# A minibinder for Rotaria poly [ADP-ribose] polymerase

The target is poly [ADP-ribose] polymerase from Rotaria, possibly a single domain of it.

Target sequence: MSGRCSQIIKIERIQNERWYIQYSAHKKDFRQRLGTDTEKCLYHGCPDDAANSIIDSCFDRNYAGQHGTLYGYGVYFSSNAAYSHDYTSTNTRGERCMFVVRVLIGKATPGNGKMKTRPVGYDSTTGENHIFVVYHDAQAYAEYLITYK

Starting binder: GNETSMKPDVPIPLKDGFVIPMIGYKIIEKPDKFEIVASDIYKFYDKDGNLLKIEYPPSKEYEVNIKDMNLQEKIEALIKVIEKHEKETVKEFQ

Predicted starting complex, target first:
């Protein structure tokens, strides 16, 4: 019988100066172009080996499609941590990892599986009221890594 | 675990230089609360980027009630504490 919430072991602030500079430049561009701030705090769960790549290279375009393609061939984030939990796996210590990510949503449109690239006139695609898909390398910045059981 | 870069990138300007706080967090989850210890190191630099001194302020301790919280609520509570601590650190140097 499951009656216990997950136990948080560690939280780490990720510091990647190169990616932060690029992300910040895109954030300014989005605000100027759109007249408003569209940044969201979202979750991304993944296996440990993918986590090391994300720490080093953030969510570059080559990571697209790792969490499916139902809402486009981009990088997937969710406002629902329980959903993102389903993409994690345990390491040898029984621990899972989840990123807390700043994501530039911009102009969004509902996504579909035929969208191989960013749809013209939009910055992101969406699904199921909690899924957001982005297509540009510096459109997301991994801010925290949560280690939990 | 694998260690990543944990130090803040953004210097806090001072009258005649800047300070870079390097902050570590230790978290212990108990049944109904988090116990959090923030341990900081302050590196002071002159305007030319020469290291002037290093200070080791006392650790700061926080408790957060987490009774009946799910994973997402726990993450949000932790981030709130971290952001509060870091904001207060910046204010200390203003």
């Amino acid at each position: 019988m499951s009656g216990r919430c997950s136990q948080i072991i560690k939280i780490e602030r990720i510091q990647n100066e190169r990616w932060y500079i690029q992300y910040s430049a895109h954030k300014k561009d989005f605000r100027q172009r759109l007249g408003t701030d569209t940044e969201k705090c979202l979750y991304h769960g993944c296996p440990d080996d993918a986590a090391n790549s994300i720490i080093d290279s953030c969510f570059d375009r080559n990571y697209a499609g790792q969490h499916g393609t139902l809402y486009g061939y981009g990088v997937y984030f969710s406002s629902n941590a329980a959903y993102s939990h389903d993409y994690t796996s345990t390491n040898t210590r029984g621990e899972r990892c989840m990123f807390v990510v700043r994501v530039l949503i911009g102009k969004a449109t509902p996504g579909n599986g035929k969208m191989k690239t960013r749809p013209v006139g939009y910055d992101s695609t969406t699904g199921e009221n909690h899924i957001f898909v982005v297509y540009h390398d510096a459109q997301a910045y991994a801010e925290y890594l949560i280690t939990y059981k | 675990g694998n260690e990543t870069s944990m130090k803040p990138d953004v210097p806090i300007p001072l009258k005649d230089g800047f300070v870079i706080p390097m902050i570590g967090y230790k978290i212990i989850e108990k049944p109904d609360k988090f116990e959090i210890v923030a341990s900081d190191i302050y590196k002071f630099y002159d305007k030319d980027g020469n290291l002037l001194k290093i200070e080791y302020p006392p650790s700061k301790e926080y408790e957060v009630n987490i009774k009946d919280m799910n994973l997402q609520e726990k993450i949000e509570a932790l981030i709130k504490v971290i952001e509060k601590h870091e904001k207060e650190t910046v204010k200390e140097f203003q």

Nothing here is measured: all structures and effects on binding are computed predictions.

## The binder's second and third strands

The first mutant combines E29I and E76M, after which the predicted affinity is lower than that of the starting design, our incumbent. Binder Glu29, on the second strand, lies against target Gln7 and hydrogen-bonds to the backbone of target Ile8. Isoleucine reaches target Ile8 and Ile9 but cannot make that bond, and binder Ile27 and Phe34 lose their hydrophobic contacts. On the helix, Met76 only grazes target Tyr43, as Glu76 does. The disturbed strand contacts may be the cause, but neither mutation is isolated.

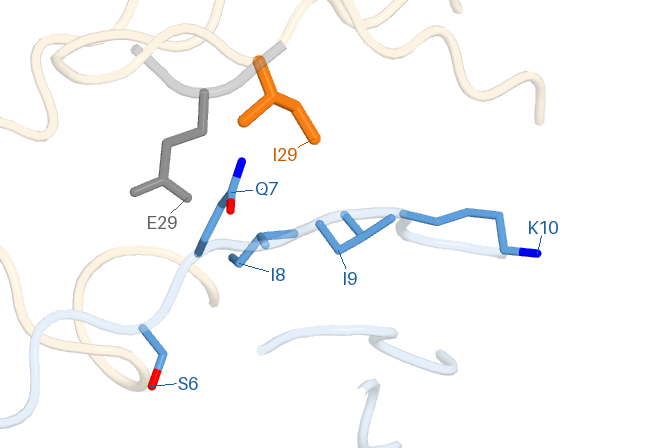
E29I beside target Gln7, Ile8 and Ile9, with the old side chain gray, the new one orange and target residues blue. The close-ups each come from a single predicted structure, whose polar contacts are dashed; the text counts only contacts that most of the models share.

For E29N alone, the prediction shows no real departure from the incumbent. Asparagine keeps both the contact with target Gln7 and the bond to the Ile8 backbone, so glutamate's charge and extra length appear dispensable.

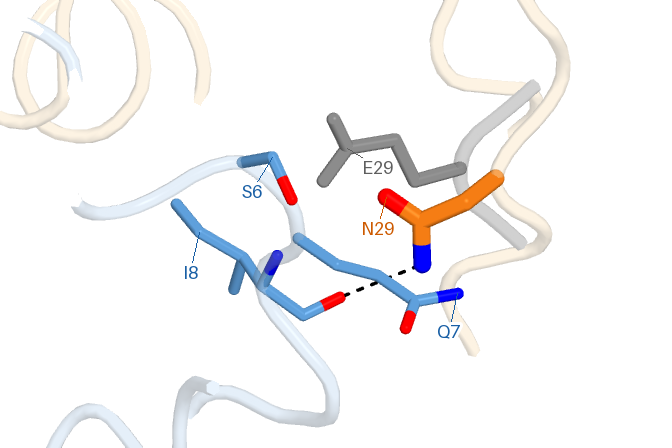
E29N with target Ser6, Gln7 and Ile8.

The modeled complex suggests that D40N leaves binding essentially unchanged. Neither side chain at this third-strand position engages the target consistently, so removing the charge probably matters little.

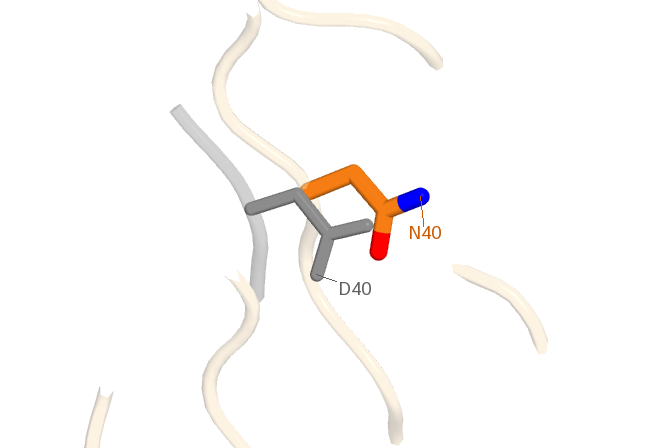
D40N, with no target residue near enough to draw.

## The helix and its flanks

Once Q72R is introduced, the predicted interaction weakens sharply. Binder Gln72 sits on the helix against target Tyr43 and Ala81, and hydrogen-bonds to the backbone of Ser79 and Ala81. Arginine retains only the Tyr43 contact. It can donate hydrogen bonds too, but the site seems to require the reach and geometry of glutamine's neutral amide.

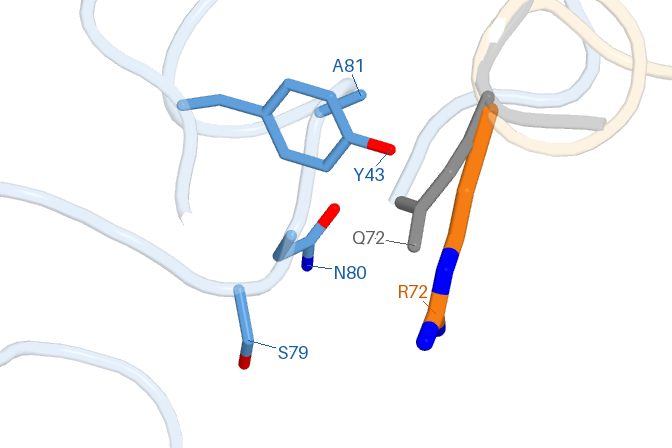
Q72R among target Tyr43, Ser79, Asn80 and Ala81.

In silico, the mutant carrying E3L and E83D is on par with the incumbent. Binder Glu83, on the helix, forms a salt bridge with target Arg102 but also lies near the negative Glu143. The shorter aspartate gives up both and just brushes target Tyr144, so an attraction and a repulsion may cancel. On the first strand, Leu3 adds only a glancing contact with target Lys10.

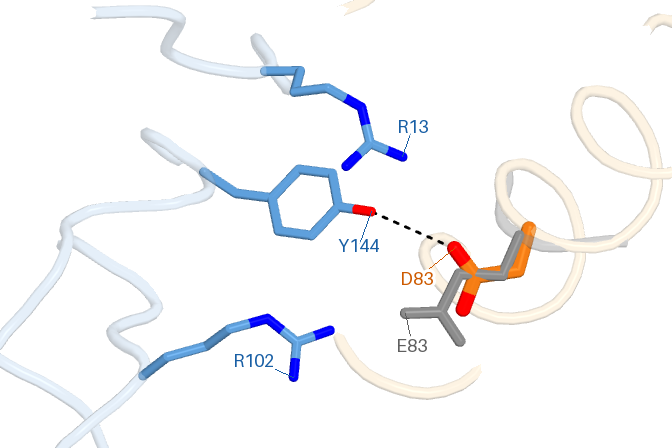
E83D with target Arg13, Arg102 and Tyr144.

Together, D9S and L78W decrease the binder's predicted affinity. Binder Leu78, on the helix, covers target Ile8 and Ile11. Tryptophan holds only Ile11, from which binder Ile27 disengages, suggesting that the indole fits this patch poorly. On the first strand, Ser9 also loses the main-chain hydrogen bond that Asp9 makes to target Gln15. Either change could be responsible.

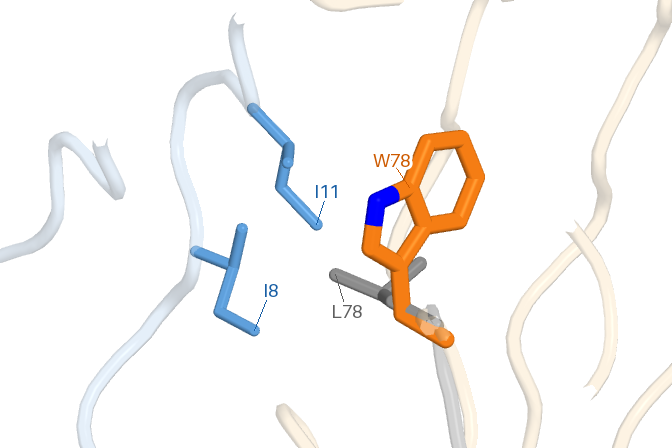
L78W against target Ile8 and Ile11.

After N2S and K74I, the computed affinity is lower. Binder Lys74, on the helix, touches target Ile8 and donates a hydrogen bond to the Ser6 backbone. Isoleucine preserves only the nonpolar contact, the binder settles differently, and Glu29 loses its bond to target Ile8. Ser2 gives up just a faint contact with target Lys10, making the lysine's loss the likelier, though unproven, cause.

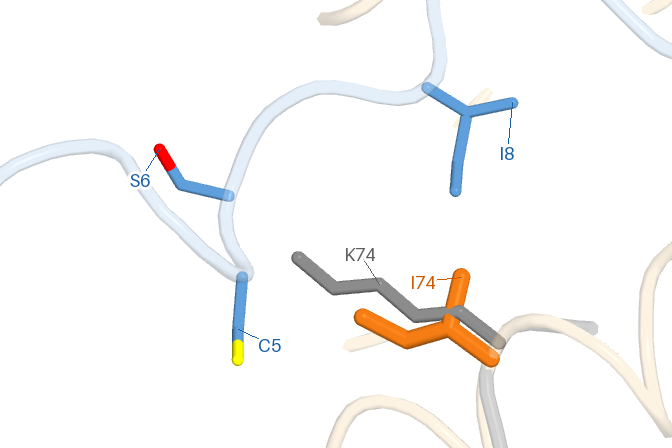
K74I near target Cys5, Ser6 and Ile8.

Pairing E29N with Q72M brings a steep predicted decline from the incumbent. Asn29 still bonds to the backbone of target Ile8, though it leaves Gln7. Met72 touches target Ala81 but loses Tyr43 and the backbone hydrogen bonds, and the binder moves on the target. Since E29N is neutral alone, Q72M is the probable cause. Methionine resembles glutamine in size, but has no amide to satisfy that backbone.

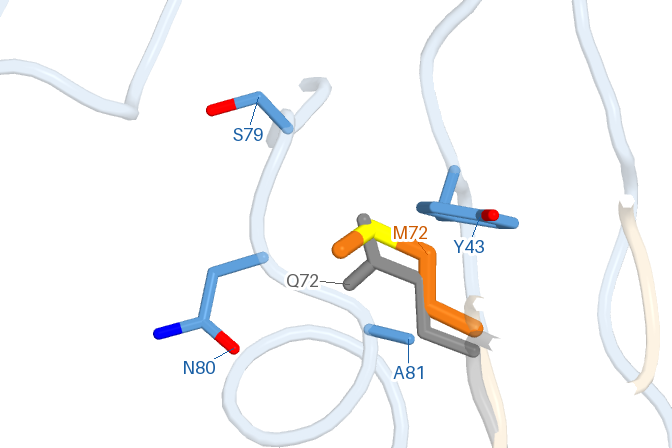
Q72M with target Tyr43, Ser79, Asn80 and Ala81.

## The first strand and its surroundings

The modeled complex suggests that P8M with Y25F tightens binding, and this mutant becomes the incumbent. Binder Pro8 only skims target Gln15, whereas Met8 lies against Arg13, whose long side chain offers some nonpolar surface. The binder's N-terminus also engages: Asn2 meets target Gln7, and Thr4 touches Lys10 and hydrogen-bonds to the Ile9 backbone, although binder Ile27 leaves target Ile11. Removing proline may let the first strand settle along the target. Position 25, on the second strand, makes no lasting contact before or after, but an indirect contribution cannot be excluded.

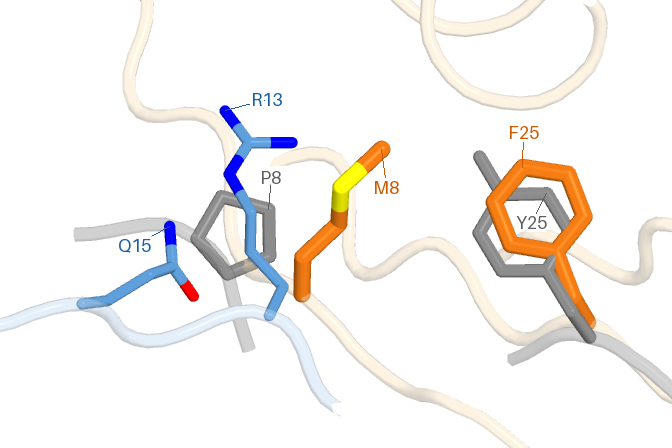
P8M and Y25F, with the old binder superposed on the new pose and target Arg13 and Gln15 drawn.

Once E29R and E76D are added to this new incumbent, the predicted interaction weakens. Binder Arg29 keeps glutamate's contacts with target Gln7 and Ile8, and Asp76 gains a hydrogen bond to target Tyr43, so the local contacts do not explain the decline. The N-terminus may: binder Asn2 leaves target Gln7, and Thr4 trades Ile9 and Lys10 for a bond to the Ile11 backbone.

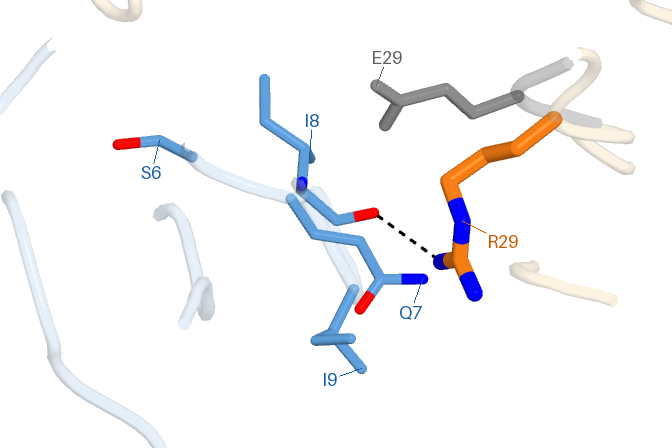
E29R beside target Ser6, Gln7, Ile8 and Ile9.

In silico, the T4F mutant's affinity improves over the incumbent, which it replaces. Binder Thr4 touches target Ile9 and Lys10 and hydrogen-bonds to the Ile9 backbone. Phenylalanine gives up the bond but spreads across target Ile8, Ile9, Lys10 and Ile11. Covering this largely hydrophobic stretch of strand apparently outweighs that loss, along with the loss of binder Glu29's bond to target Ile8 and binder Glu83's salt bridge to target Arg102.

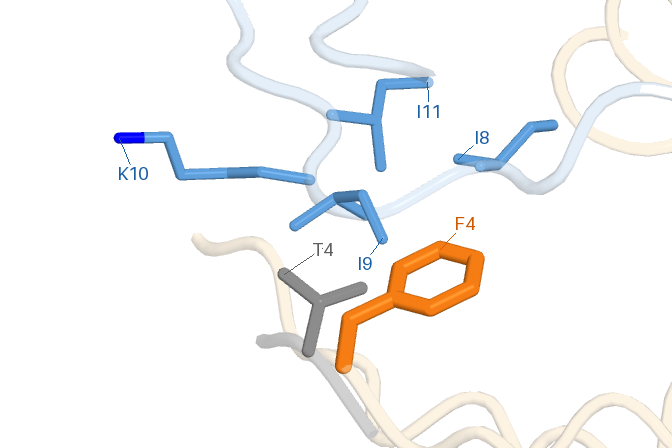
T4F along target Ile8, Ile9, Lys10 and Ile11.

Within the binder, P31K is predicted to make no appreciable difference to affinity. The position lies in the loop after the second strand, where neither proline nor lysine finds a steady partner on the target.

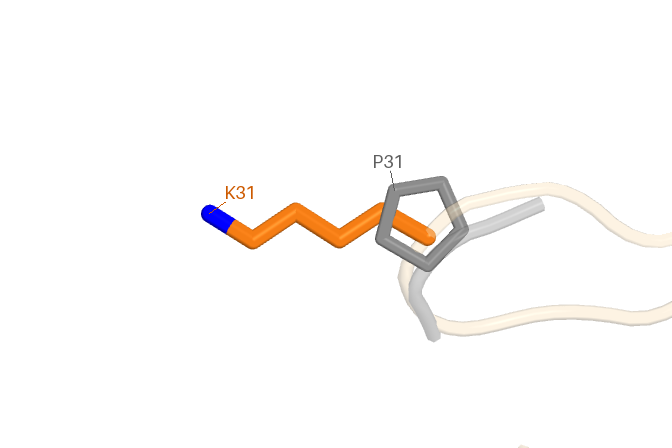
P31K, with no target residue within drawing distance.

After N2H, the predicted affinity is about the same. In the incumbent, binder Asn2 rests against target Gln7 and hydrogen-bonds to the Ile8 backbone. Histidine does both, its ring plausibly standing in for the amide, but adds nothing. Asn2 stays.

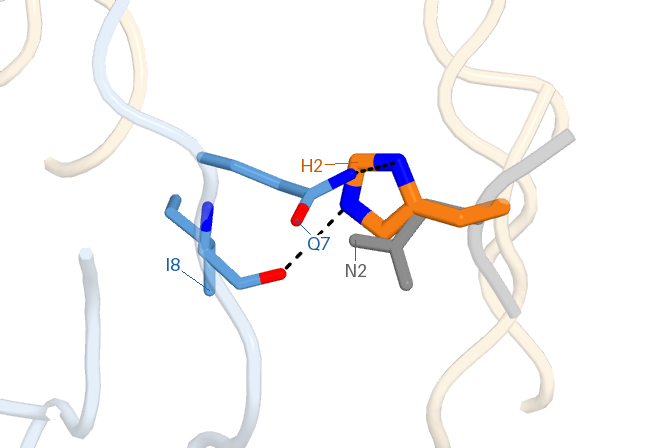
N2H with target Gln7 and Ile8.

## Around target Arg13 and Gln15

For E86F, the prediction is a large drop from the incumbent. Binder Glu86, on the helix, forms a salt bridge with target Arg13, while phenylalanine hardly reaches that residue. An aromatic ring can stack on arginine, but here it appears to be no substitute for the charge pair.

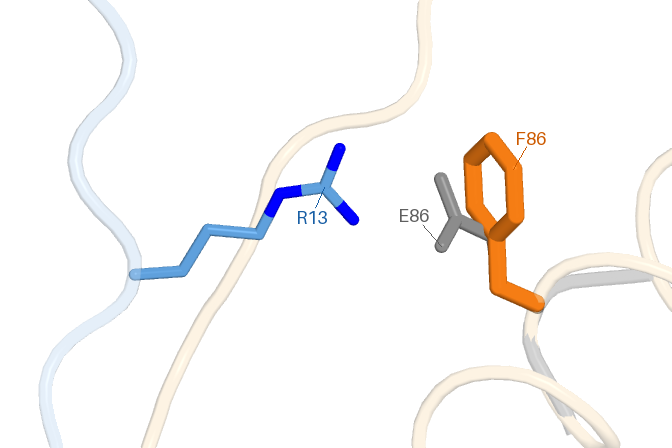
E86F opposite target Arg13.

The modeled complex suggests that D9K with P31K does not noticeably change binding. Binder Lys9 keeps the main-chain hydrogen bond to target Gln15, and Lys31 remains unengaged. Binder Glu83 regains its salt bridge with target Arg102 while Leu78 slips off target Ile11, with no evident net effect.

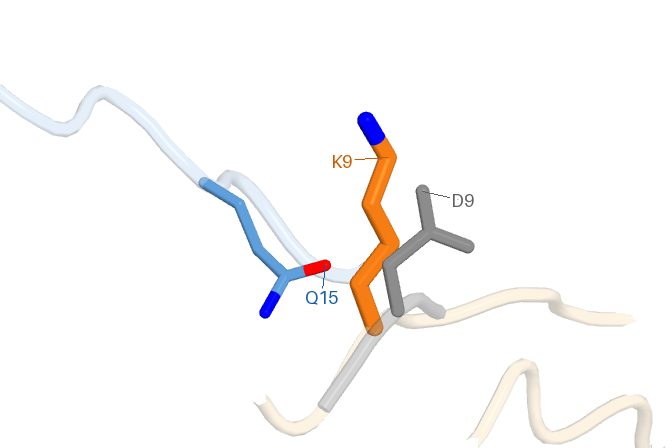
D9K, from the double mutant, beside target Gln15.

Once D9K is introduced alone, the predicted interaction persists much as it is. The bond to target Gln15 again survives, and binder Asn2 picks up a hydrogen bond to target Gln7. Reversing the charge is probably tolerated because position 9 bonds through its backbone, although that bond is not guaranteed, as the mutant containing Ser9 shows.

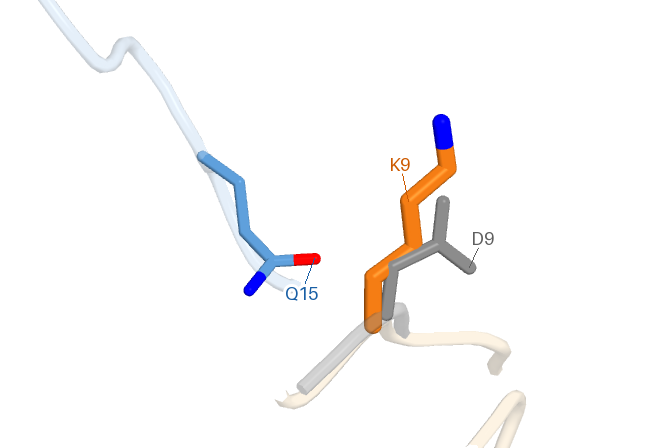
D9K alone beside target Gln15.

## The interface as a whole

The best design carries T4F, P8M and Y25F. It is predicted to bind far better than the starting design, and its interface is modeled with confidence.

Final binder: GNEFSMKMDVPIPLKDGFVIPMIGFKIIEKPDKFEIVASDIYKFYDKDGNLLKIEYPPSKEYEVNIKDMNLQEKIEALIKVIEKHEKETVKEFQ

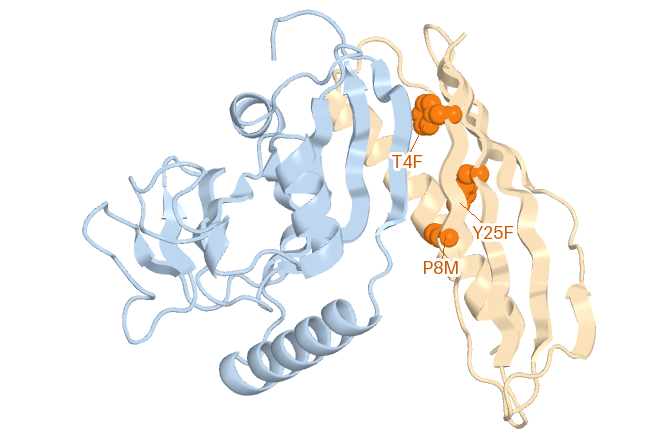
The final complex, with the target pale blue, the binder pale orange and side chains that differ from the start as orange spheres.

The predictions favor a binder that combines hydrophobic coverage with well-placed polar anchors. On the first strand, they favor an aromatic ring at position 4 over target Ile8 through Ile11, with Met6 reaching target Ile11 through Arg13 and Tyr144. Met8 against target Arg13 belongs here too, though it is only tested alongside Y25F. On the helix, binder Leu71, Ile75, Leu78, Ile79 and Ile82 form an aliphatic face against target Ile8, Ile11, Tyr43, Val100, Tyr144, Ile146 and Tyr148. Of these binder residues, only Leu78 is varied.

The clearest polar preferences are glutamine at binder position 72, for the backbone of target Ser79 and Ala81, and a carboxylate at 86, for target Arg13. Lysine at 74, bonding to the target Ser6 backbone, is probably worth keeping. Binder positions 2, 9, 29, 31, 40 and 83 each tolerate at least one alternative.

The predictions argue most strongly against arginine or methionine at 72 and phenylalanine at 86. Because the evidence comes from double mutants, they argue more tentatively against tryptophan at 78, isoleucine at 74, and changing 29 and 76 together. Added hydrophobic surface is favored where it covers the target's isoleucines more fully, and disfavored where it displaces one of these polar anchors.